# Swapping residues in a nanobody against a bacterial N-acetyltransferase domain

The target was a bacterial N-acetyltransferase domain-containing protein: MEYFLKKLSYQETIALYNQIQEEFTAYGFGAYAVEEKVTGAFIGFVGLHNVTFEVDFAPTVEILWRLLPEFWGRGYATEAAVACLNYAKEELKLKEVVSFTSLFNKRSEHVMQKIGMTRIKEFNHPLVEPEHSLYRHVLYKIVL

The starting nanobody, numbered sequentially along its chain, was: EVQLVESGGGLVQAGGSLRLSCVASGILLIFFDTAWYRQPPGNERDWVATIMDGVPSYADSVKGRFTVSRDNAKNTLYLQMNSLEPEDTATYYCWDRMFRIWGQGTLVTVSS

Co-folded model of the target and the binder:
């Protein structure tokens, strides 16, 4: 994979797993930098976040990704997310993860579908102000 | 470590303007949802404005007078406050939704 696996040595792979574990433990958030293979350019991140806010599907672990806009539409999020799911399954031994985004974020929802997640429901995000146009979210889940 | 540091508060006459800044470290604001809250003296914190996925939204009490914006190069969130009223007197806080981390606040006093 261009972002996590194809360019990593064994030592780099171990370092990335240790970094995710440390950040996940300290902040409930762990992330990897996503870099374009050919140029080494920083693209964004993919990560895991503890979901502890008041919703009926918490506590759980969310997978999420954020890419710089100039790199959207190139399959980078899908590849990074697959690698992150493999890490969640094999190293963290998670049995399931969720993902959610606003109803208007079709790019992220499409990635959720491509990586094999199942649409569960819509919900109002409790940490988003009800007056915000992006208040309504969609929830996806995958069993690992 | 994620930190948010507000600045730009001060004393201003009613009808005046002020711009607050929130400088972030440990995160890139382009990737996260950040907000302004304010706490009037003796009261609870009230929501003021949020940028989420680059989309701003405002509390009714500040619509048309306040503008939230972000400078990604400086990793800084701004609150432009115009037509200030004595009721806008408060400590203003920057807040990040992902990490639930508050800044230390900057005091704005609007005199009549």
């Amino acid at each position: 994979m261009e972002y996590f696996l194809k360019k990593l040595s064994y030592q780099e792979t171990i370092a990335l797993y240790n970094q995710i574990q440390e950040e996940f433990t300290a902040y409930g958030f762990g992330a990897y930098a996503v870099e374009e293979k050919v140029t080494g350019a920083f693209i964004g991140f993919v990560g895991l976040h503890n979901v502890t806010f008041e919703v009926d599907f918490a506590p759980t672990v969310e997978i999420l990704w954020r890419l710089l806009p100039e790199f959207w539409g190139r399959g980078y999020a899908t590849e990074a997310a697959v690698a992150c799911l493999n890490y969640a399954k094999e190293e963290l031994k998670l049995k399931e993860v969720v993902s959610f985004t606003s109803l208007f974020n079709k790019r992220s929802e499409h990635v959720m579908q491509k990586i094999g997640m199942t649409r569960i429901k819509e919900f109002n995000h409790p940490l988003v102000e009800p007056e915000h146009s992006l208040y309504r979210h969609v929830l996806y889940k995958i069993v690992l | 470590e994620v930190q948010l540091v507000e600045s730009g508060g001060g004393l201003v006459q009613a009808g005046g303007s002020l711009r607050l800044s929130c400088v972030a470290s440990g995160i890139l604001l382009i990737f996260f949802d950040t907000a302004w809250y304010r706490q009037p003296p003796g009261n609870e914190r009230d929501w003021v404005a949020t940028i989420m996925d680059g989309v701003p939204s405002y509390a009714d009490s500040v619509k048309g007078r306040f503008t939230v914006s972000r400078d990604n190069a400086k990793n800084t969130l701004y609150l432009q406050m115009n037509s200030l009223e004595p009721e806008d007197t408060a400590t203003y806080y920057c807040w990040d939704r992902m990490f639930r981390i508050w800044g230390q606040g900057t005091l704005v006093t609007v005199s009549s």

All structures and binding outcomes here came from computed models of the complex, and none was measured.

1. The first variant was D53L+R97L. Binder Asp53 in CDR2 lay against target Leu134, while Arg97 in CDR3 hydrogen-bonded to target His125 and touched Leu127 and Val128. The pair was predicted to bind more tightly and became the baseline. Leu53 touched target Asn105 as well as Leu134, and Leu97 kept only target Leu127, which binder Arg100 now also reached. Leucine may have suited these partly nonpolar surroundings, though neither swap was tested alone.

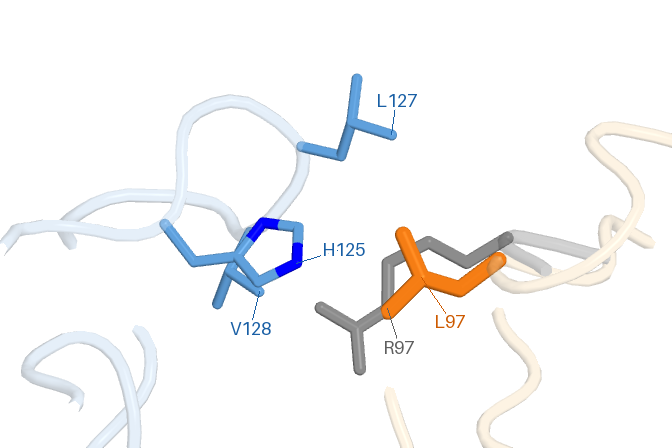
R97L beside target His125, Leu127 and Val128, with the old side chain gray, the new one orange and target residues blue. Here and below, any dashes link polar atoms that lie close in one sampled model; the discussion ignores those that don't recur across predictions.

2. G26N+T34I changed two CDR1 residues that had no consistent contact with the target. Tighter binding was predicted, and both swaps were carried forward. Neither new residue settled against the target, although binder Ser57 gained a hydrogen bond to target Ser133. An effect on loop shape was possible, but the contacts did not reveal the cause.

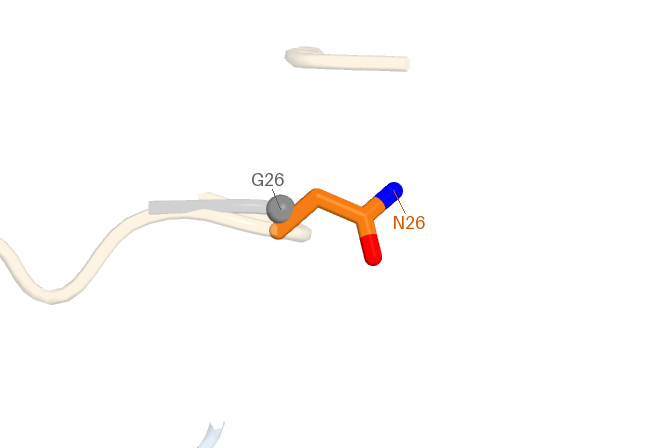
G26N, with no target residue near enough to be drawn.

3. L53D+L97R restored two charged residues where the binder's leucines had touched target Asn105, Leu134 and Leu127. This variant was predicted to bind more weakly, so the leucines stayed. Arg97 recovered its hydrogen bond to target His125, while Asp53 touched only target Leu134. The recovered bond apparently did not offset the cost of the two swaps, perhaps because charged groups give up water on entering an interface.

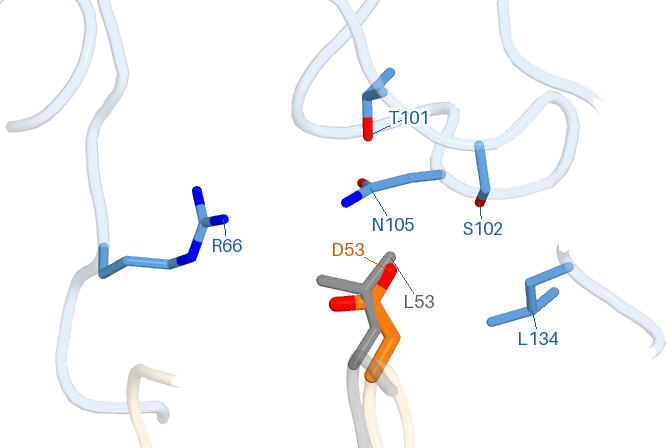
L53D near target Ser102, Asn105 and Leu134.

4. In F32L+D33E, both swaps fell in CDR1, where Phe32 rested on target Phe45 and Asp33 grazed target Arg66. The prediction was for weaker binding than the baseline. Glu33 formed a salt bridge with that arginine, but Leu32 found no lasting partner, and binder Ile30 came away from target Leu68. The lost aromatic contact may have outweighed the new charge pair.

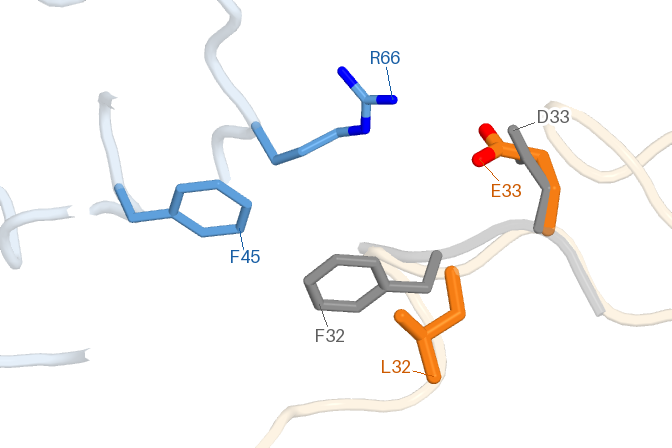
F32L+D33E with target Phe45 and Arg66.

5. I27F+F31S also altered CDR1. Ile27 had no regular partner, whereas Phe31 nestled among target Phe42, Gly44, Phe45, Arg66, Leu67 and Leu68, with a backbone hydrogen bond to Arg66. The variant was predicted to bind far more weakly and could not be placed reliably on the target. Serine was probably too small and polar for this largely hydrophobic patch, though Phe27 may have contributed.

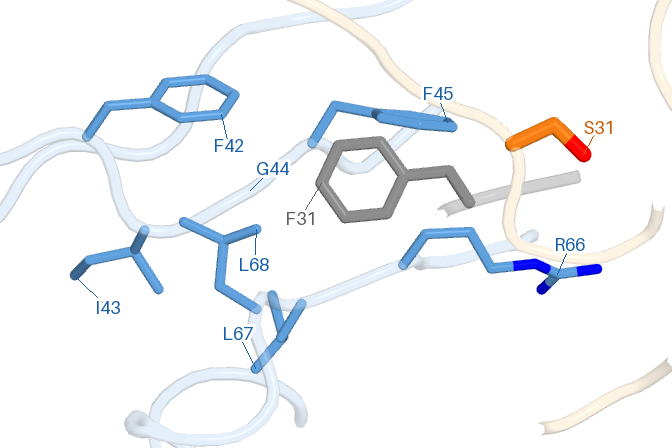
F31S among target Phe42, Phe45, Arg66 and Leu68.

6. D33V+T50L+L53F spanned CDR1 and CDR2. Asp33 had brushed target Arg66, Thr50 had touched target His132 and shared a backbone hydrogen bond with it, and Leu53 had met target Asn105 and Leu134. Predicted binding weakened sharply. No dependable arrangement emerged, so the contacts could not show whether the lost charge or the added bulk mattered more.

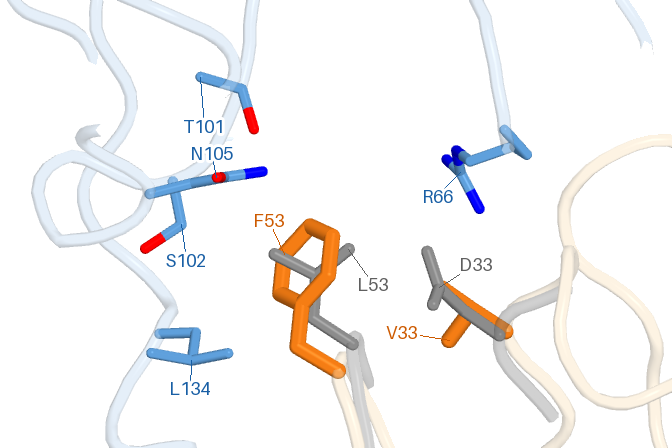
L53F and D33V laid onto the baseline's pose, with target Arg66, Asn105 and Leu134.

7. M52T+S57Y changed CDR2, where Met52 touched target Val128, His132, Leu134 and His137, and Ser57 hydrogen-bonded to target His132 and Ser133. The result was predicted to bind much more weakly. The nanobody shifted, leaving Thr52 hydrogen-bonded to target Ser133 and Tyr57 leaning on the same residue, while binder Leu53 lost target Leu134. This target loop seemed to prefer a long nonpolar side chain alongside a small polar one.

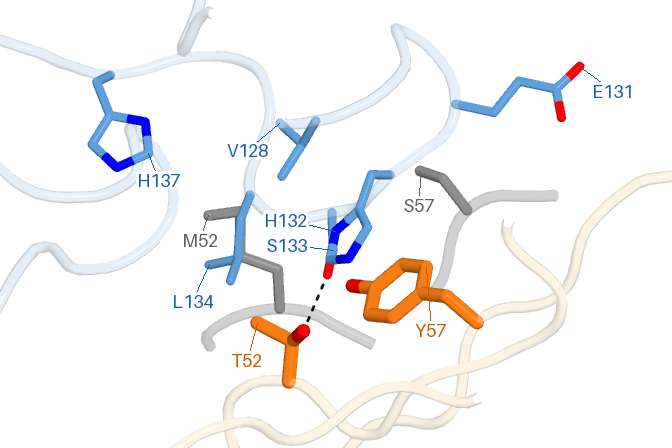
M52T+S57Y with target Val128, His132, Ser133 and Leu134.

8. F32L+D33N revisited the binder residues beside target Phe45 and Arg66. Far weaker binding was predicted, with no trustworthy placement of the nanobody. This differed from variant 4 only in having asparagine instead of glutamate at position 33, and it fared worse. The comparison suggested that a negative charge near the target's arginine helped, at least once binder Phe32 was gone.

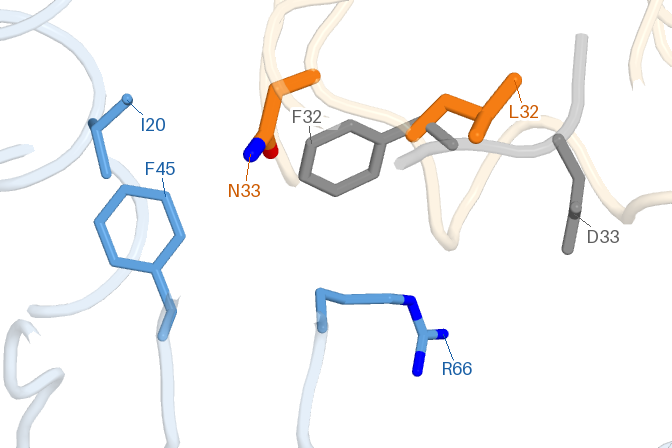
F32L+D33N with target Ile20, Phe45 and Arg66.

9. I30M+F31Y replaced binder Ile30, which lay against target Leu68 and Pro69, and Phe31, in the patch around target Phe42 and Phe45. Although both swaps were conservative, the variant was predicted to bind far more weakly. Its position on the target was uncertain. Tyrosine's hydroxyl may have lacked room, or flexible methionine may have fitted less well than branched isoleucine.

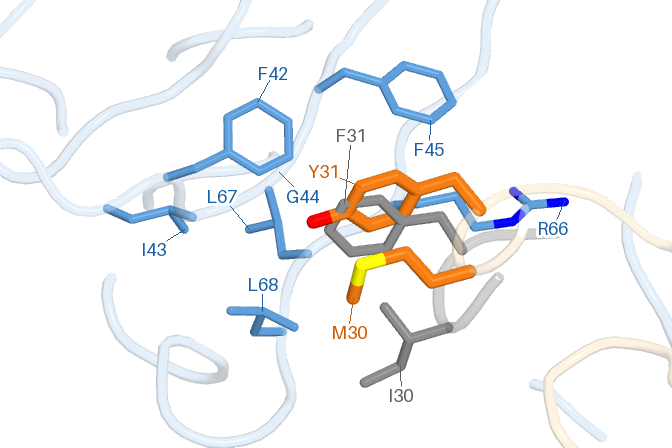
I30M+F31Y near target Phe42, Phe45, Leu67 and Leu68.

10. F31D+M52Q changed binder Phe31, beside target Phe42 and Phe45, together with Met52, beside target Val128 and Leu134. The model predicted much weaker binding and offered no convincing complex. Placing a charge and a polar amide against two largely nonpolar surfaces probably sacrificed hydrophobic contact in both CDR1 and CDR2.

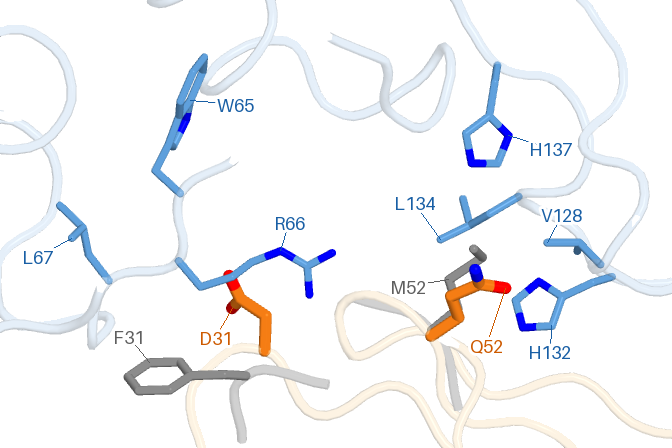
F31D+M52Q laid onto the baseline's pose, with target Arg66, Leu67, Val128 and Leu134.

11. L97F+M98L altered CDR3, where Leu97 touched target Leu127 and Met98 touched target Phe29 and His49. This pair was predicted to bind more weakly. Phe97 added target Val128, and Leu98 added target Leu64 and a backbone hydrogen bond to His49. However, binder Thr50, Met52 and Ser57 each lost an interaction with target His132. The larger ring may have disturbed CDR2's fit, cancelling the local gains.

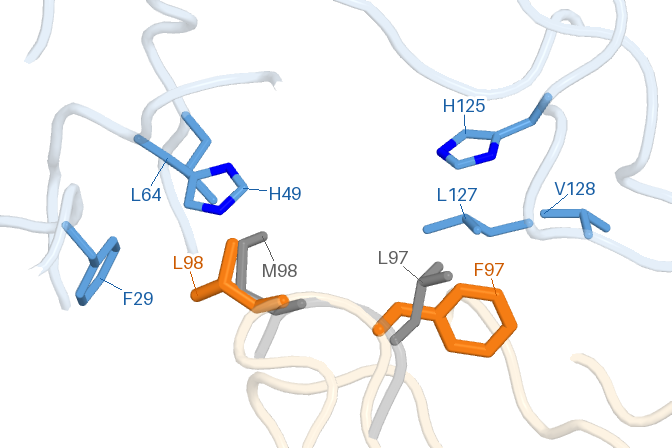
L97F+M98L with target Phe29, His49, Leu64, Leu127 and Val128.

12. F31L+D33Y swapped the binder ring that sat between target Phe42, Phe45 and Leu68, along with the aspartate at the edge of target Arg66. Binding was predicted to be far weaker, and the docking was too uncertain to read contacts from. Tyrosine removed a negative charge and added considerable bulk, a plausible cause, although this variant could not separate its effect from leucine's.

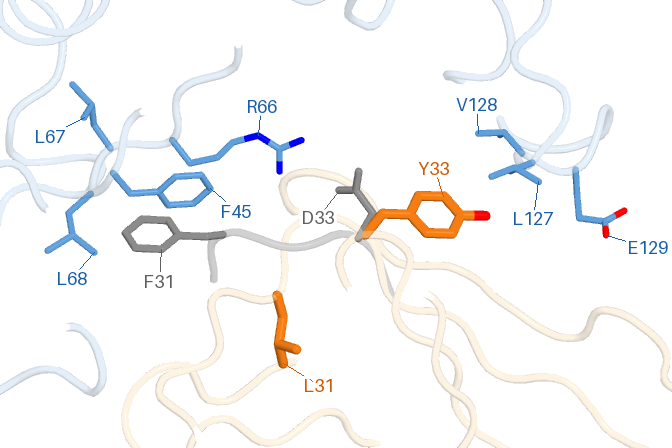
F31L+D33Y laid onto the baseline's pose, with target Phe45, Arg66, Leu68 and Val128.

13. F31Q+D33W changed the same binder residues, both neighbors of target Arg66. Again the variant was predicted to bind far more weakly, with no well-defined position on the target. Glutamine was probably too polar for the hydrophobic patch, and tryptophan may have been too large to stand in for aspartate.

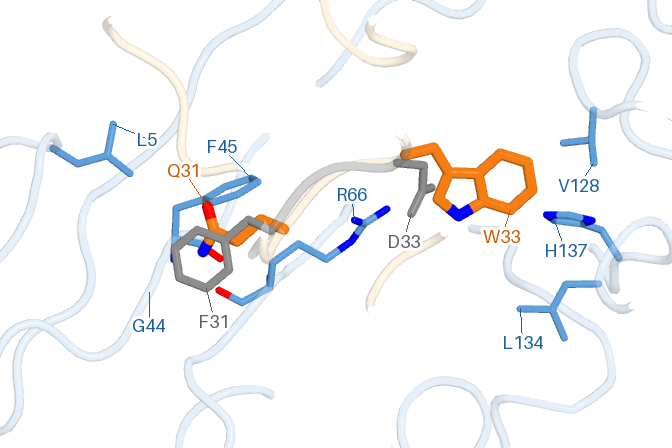
F31Q+D33W laid onto the baseline's pose, with target Gly44, Phe45, Arg66 and Val128.

14. F32L+P56H+S57T involved binder Phe32 on target Phe45, Pro56 just within reach of target His132, and Ser57, hydrogen-bonded to target His132 and Ser133. Predicted binding fell steeply. Leu32 and His56 had no stable partners, and Thr57 touched target His132 without serine's hydrogen bonds. Threonine's extra methyl may have misdirected its hydroxyl, compounding the loss of the CDR1 ring.

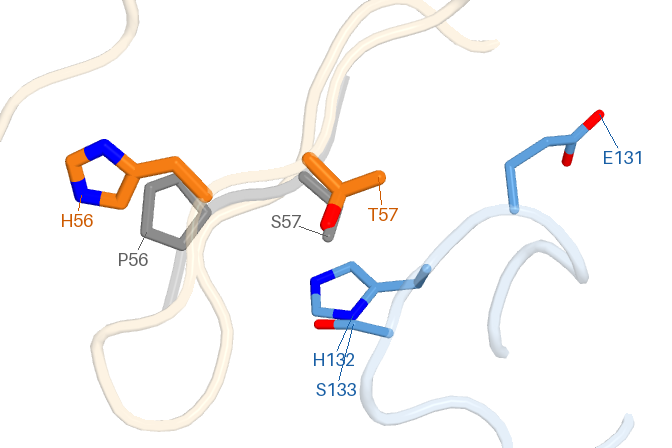
P56H and S57T beside target Glu131, His132 and Ser133.

15. L53D+P56I+M98L replaced Leu53, which touched target Asn105 and Leu134, Pro56, which skimmed target His132, and Met98, which met target Phe29 and His49. It was predicted to bind more tightly and became the baseline. Asp53 hydrogen-bonded to target Asn105, Ile56 remained peripheral, and Leu98 traded target Phe29 for Leu64 while gaining a backbone hydrogen bond to His49. These bonds may have helped, but no swap was isolated. Since Asp53 and Leu98 were acceptable here, position 97 became the likelier source of trouble in variants 3 and 11.

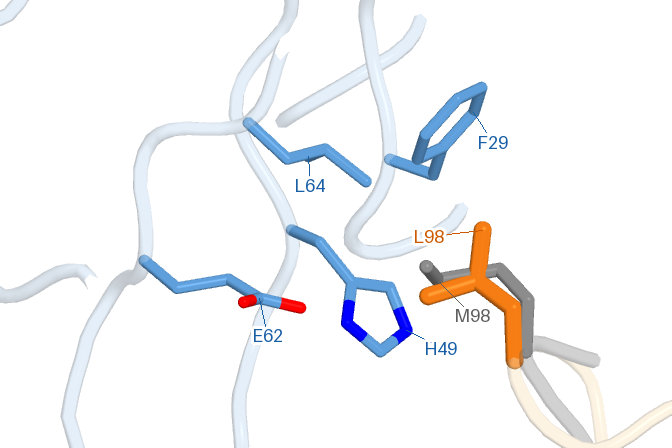
M98L with target Phe29, His49, Glu62 and Leu64.

16. N26G+F31L+F99L changed Asn26, which had no lasting target contact, Phe31, in the patch around target Phe45, and CDR3's Phe99, which rested on target Phe29. The variant was predicted to bind about as tightly as the baseline and was not adopted. Leu31 retained the ring's target partners except Gly44, Leu99 still met target Phe29, and binder Asp33 gained a salt bridge to target Arg66. Leucine thus seemed workable at position 31, pointing toward Tyr33 as the problem in variant 12.

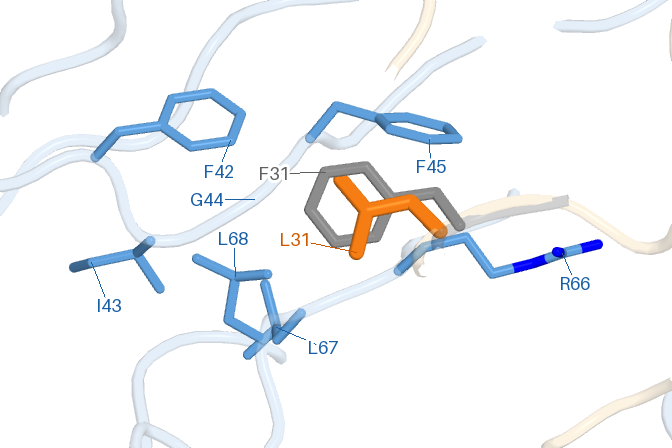
F31L among target Phe42, Phe45, Arg66, Leu67 and Leu68.

The best design was variant 15, which differed from the start by G26N+T34I+P56I+R97L+M98L and was predicted to bind far more tightly than it: EVQLVESGGGLVQAGGSLRLSCVASNILLIFFDIAWYRQPPGNERDWVATIMDGVISYADSVKGRFTVSRDNAKNTLYLQMNSLEPEDTATYYCWDLLFRIWGQGTLVTVSS

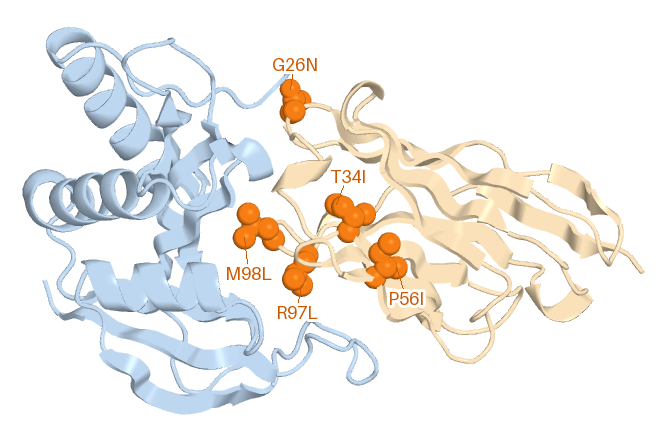
The final complex, with the target pale blue, the binder pale orange and side chains that differ from the start shown as orange spheres.

In CDR1, the predictions favored hydrophobic residues at positions 30 to 32, facing target Phe42, Phe45, Leu68 and Pro69. Isoleucine suited position 30, phenylalanine or apparently leucine suited 31, and phenylalanine suited 32, followed by an acidic residue at 33 near target Arg66. Every variant with a polar group at 31, leucine at 32 or no charge at 33 fared worse, though always in company with other swaps.

Along the target loop from His125 to Leu134, the predictions favored a long nonpolar binder residue at 52, a small hydrogen-bonding serine at 57 and leucine at 97. Binder Thr50 and Val55 made backbone hydrogen bonds with target His132, and framework Tyr37 and Trp47 met target Glu129. Binder position 53 accepted leucine or aspartate. The rest of CDR3 placed Leu98 against target His49 and Leu64, a hydrophobic residue at 99 against target Phe29, and Arg100 in a hydrogen bond with target Thr52. The models argued against arginine or a bulky ring at binder position 97, and against adding contacts at the expense of CDR2's fit around target His132 and Ser133.